The binder, a nanobody, covered a surface of the integrase DNA-binding domain-containing protein from Xanthomonadaceae that spans a pair of strands, the loop joining them and a neighbouring helix.

Target sequence: MLTDTKLRSLKPRASVYRMADCTGLAIEVRPTGSKQWRCRYRFAGKANMAALGEYPSMSLQQARAERDRLRALLKGG

Starting nanobody: EVQLQESGGGLVQAGGSLRLSCAASGRTSSIDDMGWFRQAPGKEREFVAEINWDDGSTYYADSVKGRFTISRDNAKNTVYLQMNSLKPEDTAVYYCAALTVAYGPGLYWGQGTQVTVSS

Here is the predicted structure of the unmutated complex.
Amino acid sequence: MLTDTKLRSLKPRASVYRMADCTGLAIEVRPTGSKQWRCRYRFAGKANMAALGEYPSMSLQQARAERDRLRALLKGG
Amino acid sequence: EVQLQESGGGLVQAGGSLRLSCAASGRTSSIDDMGWFRQAPGKEREFVAEINWDDGSTYYADSVKGRFTISRDNAKNTVYLQMNSLKPEDTAVYYCAALTVAYGPGLYWGQGTQVTVSS
């Protein structure tokens, strides 16, 4: 869904917005231009969302790996 | 790593009250959610209550709504479970849990504290 080319091209808007990758992962773009990985998850039946890390220091590949780790952890627990 | 230490369990009569505490140490700035689970003998562990660490929003199992209250003290990295109107059915080992998401997801459990409600 997302690509590195797309990520680099995302421009800030007047308010925070998100672009989905897949399987609960999205990139959040703030008006300042900062880009933060967000992941939806369920903890004890409640849907939540939290930051995984910041782009580009956390790459797309790393964010997908961290999302997969979170999902495996919650399925095991 | 996050370490969790529960306290406050014990024996209490039906209709009574008890307050559990769970102190977190270690990588506590990474915690996104904390909660309580319980396990009665011969049963599967079940969810009791959860609190989101950022906004303080709470969520409860139907069986405890109106009787139990989860709260936190961020300065002490501690979550509490106030248990009122206790019933024999609340008898279980109560476990504290913490979830971290950012920069290395982790799910951490305490050792548990026994709560026994006598009729």
């Amino acid at each position: 869904m997302l690509t590195d080319t797309k990520l680099r091209s995302l421009k800030p808007r007047a308010s925070v917005y998100r672009m989905a990758d897949c399987t609960g992962l999205a990139i959040e773009v703030r008006p300042t231009g900062s880009k933060q990985w967000r992941c939806r998850y369920r903890f004890a039946g409640k849907a939540n969302m939290a930051a995984l890390g910041e782009y580009p220091s956390m790459s797309l590949q790393q964010a997908r790996a961290e999302r997969d780790r979170l999902r495996a952890l919650l399925k095991g627990g | 790593e996050v370490q969790l230490q529960e306290s406050g369990g014990g024996l209490v009569q039906a209709g009574g009250s008890l307050r559990l505490s769970c102190a977190a140490s270690g990588r506590t700035s990474s915690i996104d959610d904390m909660g309580w689970f319980r396990q009665a003998p011969g049963k599967e562990r079940e969810f009791v209550a959860e609190i989101n660490w950022d906004d303080g929003s709470t969520y409860y199992a139907d069986s405890v709504k109106g009787r139990f209250t989860i709260s936190r003290d961020n300065a002490k990295n501690t979550v509490y479970l106030q248990m009122n109107s206790l019933k024999p059915e609340d008898t279980a080992v109560y476990y504290c849990a913490a979830l971290t998401v950012a920069y290395g997801p982790g799910l951490y459990w305490g050792q548990g504290t026994q709560v026994t409600v006598s009729s």

All structures and outcomes were computed, and none was measured. Residues are numbered sequentially along each chain, not by an antibody scheme. Every substitution was made in the binder, and each mutant was built on and compared with the incumbent, the best design up to that point.

## Mutant 1: D32->L

Binder D32, in CDR1, grazed target Y41 and A50. The sequence containing D32->L was predicted to bind far more loosely. It could not be placed reliably on the target, and the faint original contacts did not explain so large a loss.

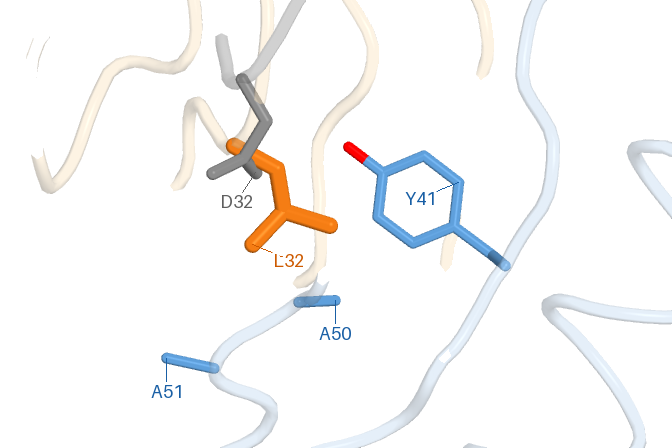
D32->L beside target Y41, A50 and A51, with the old side chain gray, the new one orange and target residues blue. Here and below, any dashes link polar atoms that lie close in one sampled model; the text follows the consensus of the predictions, so the two can differ.

## Mutant 2: Y103->R

In CDR3, Y103 made a backbone-to-backbone hydrogen bond with target L52 and rested on G53. The binder bearing Y103->R was expected to stick less well than the incumbent, and its position was uncertain. Arginine can make the same backbone bond, so the flat ring over glycine may have been what mattered.

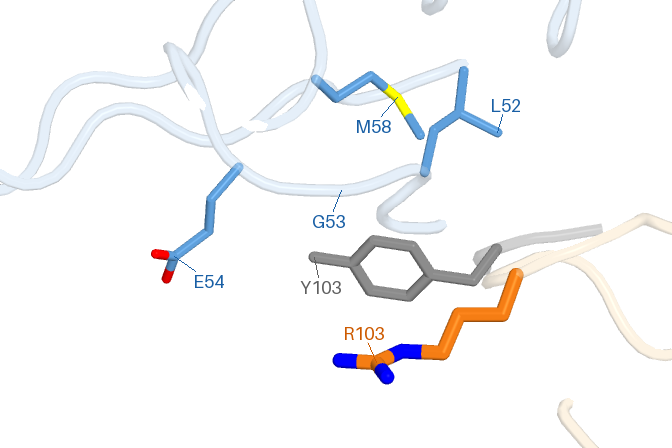
Y103->R with target L52, G53, E54 and M58.

## Mutant 3: Y59->R

Y59 of CDR2 lay against target G45 and K46. Y59->R was predicted to reduce affinity. No dependable complex emerged, but trading an aromatic surface for a positive charge beside a lysine was a plausible cause.

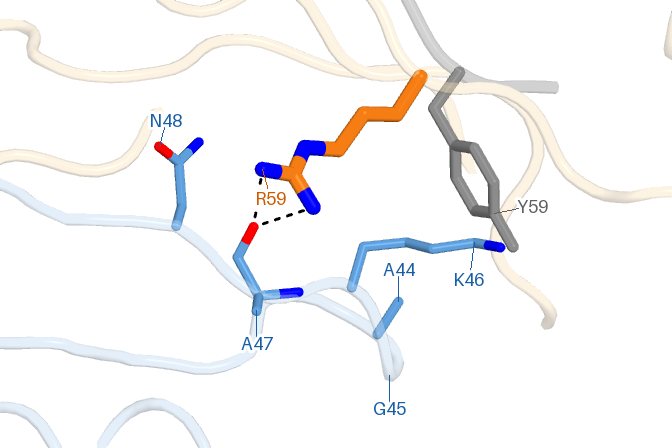
Y59->R near target G45 and K46.

## Mutant 4: T100->V

T100, in CDR3, had no persistent contact with the target. With T100->V, the modelled grip was about the same. The similarly shaped valine also stayed clear, although binder E50 now touched target K46. Threonine was retained.

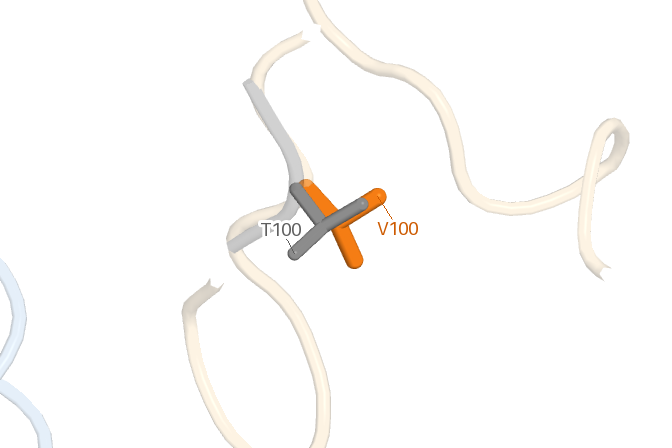
T100->V, with no target residue close enough to be drawn.

## Mutant 5: P105->T

P105 of CDR3 leaned on L70 of the target helix. With P105->T in place, the binder was predicted to fall far short of the incumbent, and its placement was unreliable. Proline probably both stiffened the loop and offered the leucine a nonpolar surface.

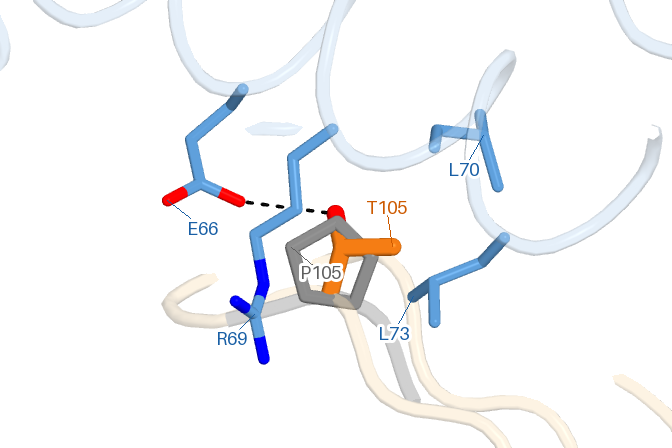
P105->T facing target E66, R69, L70 and L73.

## Mutant 6: D33->N

D33, in CDR1, hydrogen-bonded to target Y41 and N48 and touched F43. The sequence containing D33->N was predicted to bind more tightly and became the incumbent. Asparagine kept the F43 and N48 contacts, while binder D32 took over bonding to target Y41 and packed against it, and binder N52 bonded to target N48. A neutral amide may have been easier than a carboxylate to bury beside the aromatic rings.

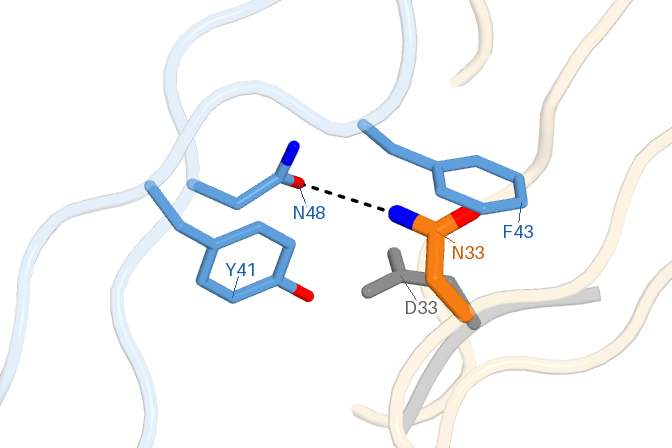
D33->N among target Y41, F43 and N48.

## Mutant 7: V101->M

V101 of CDR3 nestled against target Y41, A50 and L70. The binder bearing V101->M was expected to stick less well. Methionine reached the same residues, but binder Y103 lost its hold on target L52 and G53, and binder D32 its packing on Y41. The longer side chain probably displaced the loop.

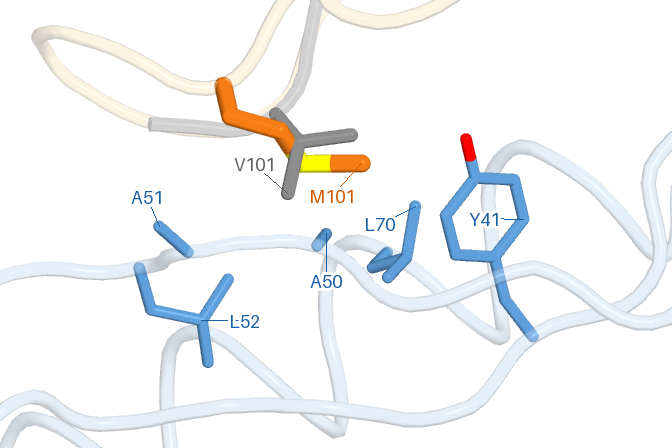
V101->M amid target Y41, A50, L52 and L70.

## Mutant 8: E50->F

E50, in CDR2, touched target F43 and hydrogen-bonded to the backbone of A44. E50->F was predicted to leave affinity about unchanged and was not kept. Phenylalanine still met target F43, and binder N33 bonded to Y41, but binder D32, F37 and S57 lost contacts with target Y41, F43 and K46, respectively. The glutamate therefore seemed dispensable.

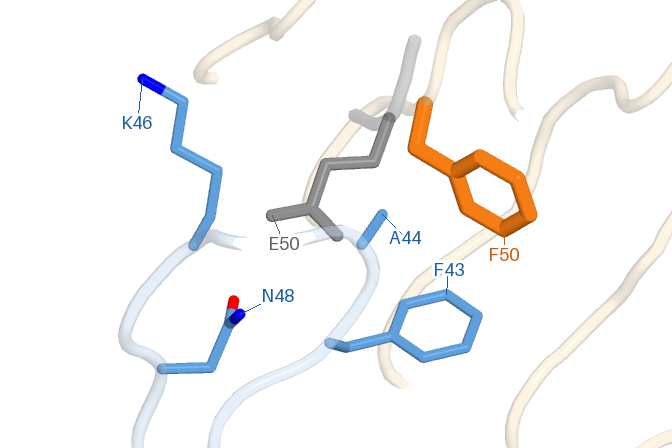
E50->F beside target F43, A44, K46 and N48.

## Mutant 9: A102->L/G104->R

In CDR3, A102 brushed target A51 and L52, and the G104 backbone hydrogen-bonded to target E66. With A102->L/G104->R, the modelled grip improved, and both were carried forward. Leucine packed against target A51 and L52, arginine lay along target R69 despite their like charges, and binder P105 gained contact with target L52 and E66. Broader packing probably helped, but neither substitution could be credited alone.

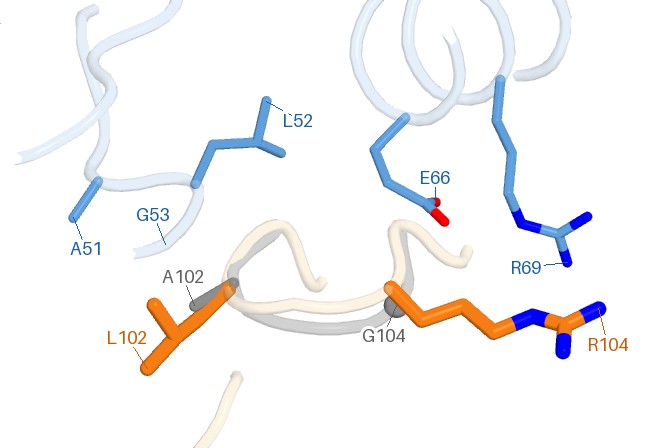
A102->L/G104->R with target A51, L52, E66 and R69.

## Mutant 10: V101->Q

Binder V101 still sat among target Y41, A50 and L70. With V101->Q in place, the binder was predicted to underperform the incumbent by a wide margin, and no trustworthy arrangement was found. Glutamine added polarity to the length already tried with methionine, probably a poor combination for this hydrophobic site.

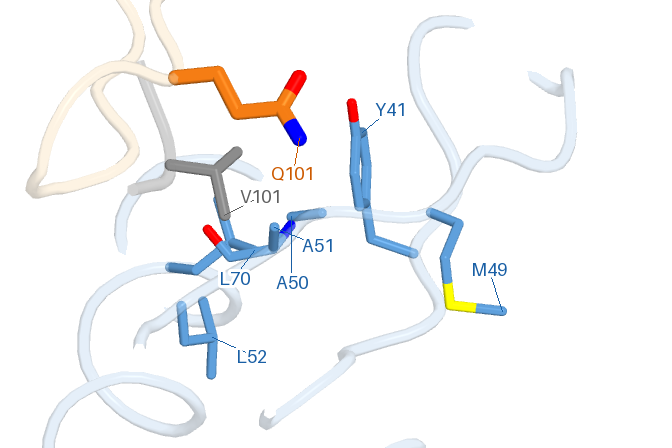
V101->Q near target Y41, A50, L52 and L70.

## Mutant 11: N33->R

Binder N33 touched target F43 and hydrogen-bonded to N48. The sequence containing N33->R was predicted to bind more loosely. Arginine bonded to target Y41 and N48 but brought its charge near K46, and binder D32, N52 and S57 each lost a contact. Of the residues tried here, the small neutral one seemed to fit best.

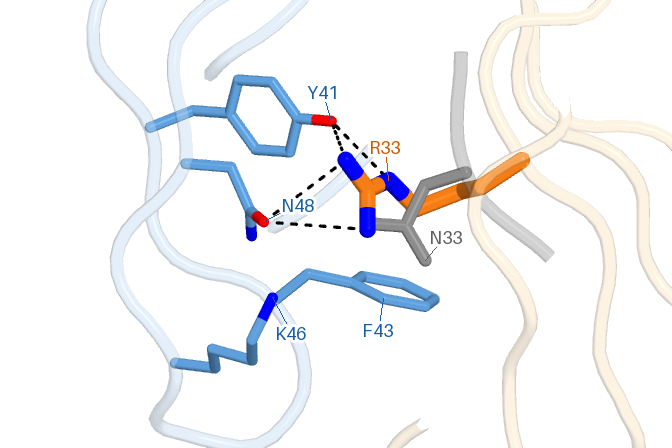
N33->R with target Y41, F43, K46 and N48.

## Mutant 12: N52->T

N52 of CDR2 hydrogen-bonded to target N48. The binder bearing N52->T was expected to stick about as well as the incumbent, which was retained. Threonine made the same bond, although binder N33 lost its own to N48. Either small polar residue apparently sufficed.

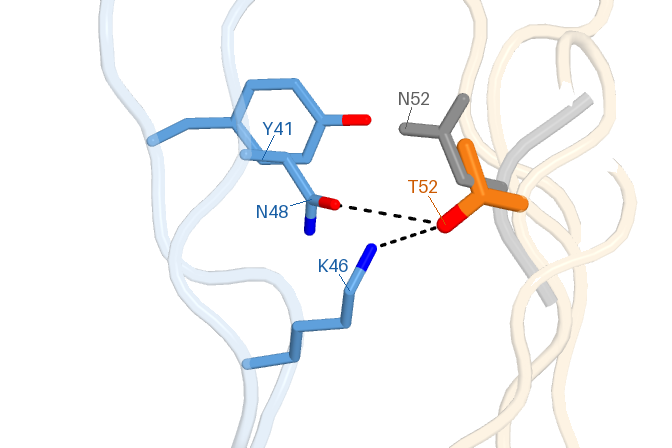
N52->T near target Y41, K46 and N48.

## Mutant 13: A97->D

A97, at the base of CDR3, only skimmed target F43. A97->D was predicted to reduce affinity sharply, and the complex could not be modelled with confidence. A charge buried beside the ring, or disruption of the loop's base, may have been responsible.

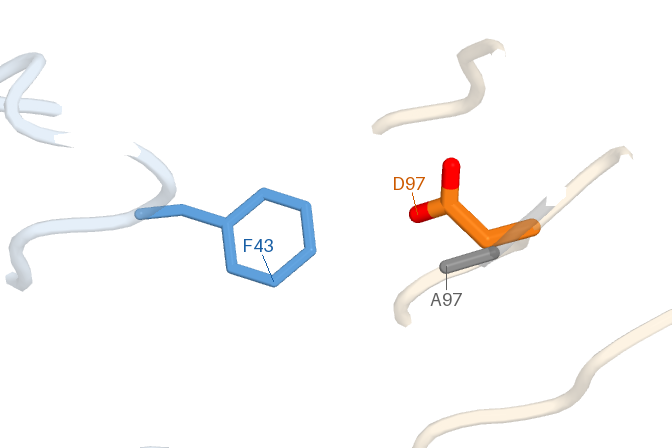
A97->D next to target F43.

## Mutant 14: G106->Y

G106 of CDR3 made glancing contact with target L73. With G106->Y, the modelled grip was better, and the mutant became the incumbent. Tyrosine only brushed target R69 and L73, but binder R104 now packed against target E66 and formed a salt bridge with it, while binder D32 and V101 left target Y41. The benefit was probably indirect, through a loop reseated toward the helix.

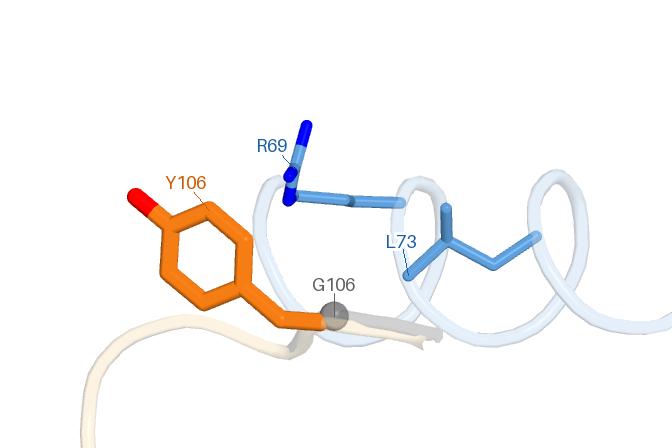
G106->Y beside target R69 and L73.

## Mutant 15: V101->W

Binder V101 now contacted target A50, L52 and L70. With V101->W in place, the binder was predicted to do far worse than the incumbent and had no credible placement. As with methionine and glutamine, the site seemed to lack room for a side chain larger than valine.

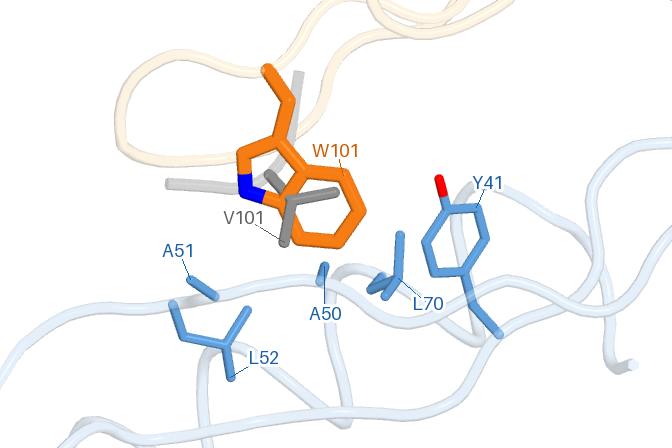
V101->W amid target Y41, A50, L52 and L70.

## Mutant 16: L99->I

L99 of CDR3 sat against target Y41, F43, L70 and L74. The sequence containing L99->I was predicted to bind more loosely. Isoleucine kept those partners, and binder D32 and V101 returned to target Y41, but hydrogen bonds from binder E50 to target A44 and from binder Y103 to target E54 disappeared. Branching nearer the backbone may have shifted the fit.

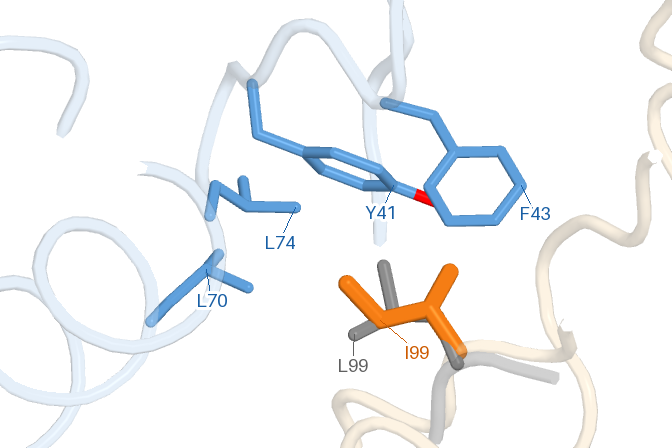
L99->I against target Y41, F43, L70 and L74.

## Mutant 17: E50->P

Binder E50 touched target F43 and hydrogen-bonded to N48 and the A44 backbone. The binder bearing E50->P was expected to stick better and replaced the incumbent. Proline gave up those bonds and packed on target F43 and A44. Binder N33 bonded to target Y41 and framework F47 reached target G45, while binder D32 and L107 lost packing on target A50 and F43, respectively. A compact nonpolar residue may have let the target loop settle closer than glutamate or bulky phenylalanine did.

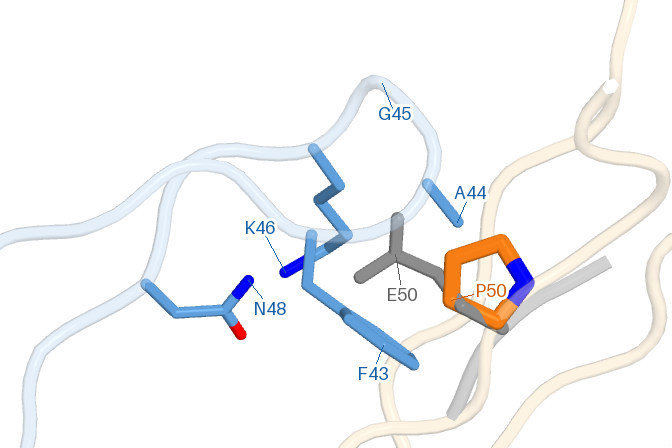
E50->P with target F43, A44, G45 and N48.

## The resulting design and what the target favored

The best design carried D33->N/E50->P/A102->L/G104->R/G106->Y. It had a confidently modelled interface and was predicted to bind far better than the starting nanobody.

Final nanobody: EVQLQESGGGLVQAGGSLRLSCAASGRTSSIDNMGWFRQAPGKEREFVAPINWDDGSTYYADSVKGRFTISRDNAKNTVYLQMNSLKPEDTAVYYCAALTVLYRPYLYWGQGTQVTVSS

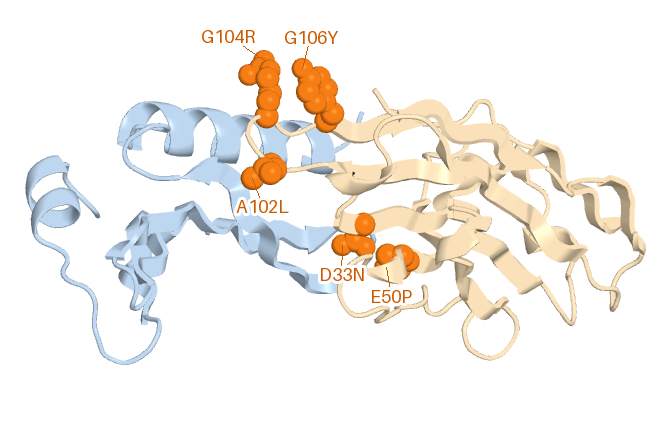
The whole final complex, with the target pale blue, the binder pale orange and side chains that differ from the start as orange spheres.

The predictions favored a closely fitted nonpolar core in CDR3: leucine at binder position 99 against target Y41, F43, L70 and L74, valine at 101 against target A50, L52 and L70, and proline at 105 on the helix. Binder Y103 was preferred along the strand at target L52 and G53. L102 and R104 were favored as a pair, with R104 reaching target E66 once tyrosine occupied binder position 106.

Around target F43 to N48, the predictions favored a neutral amide at binder position 33, compact proline at 50, a small hydrogen-bonding residue at 52 and aromatic Y59, alongside untested framework contacts from F37 and F47. They disfavored larger residues at binder position 101, isoleucine at 99, threonine at 105, and arginine at 103 or, near target K46, at 33 and 59. Light contact did not make a position safe to change, since leucine at binder position 32 and aspartate at 97 both brought large predicted losses.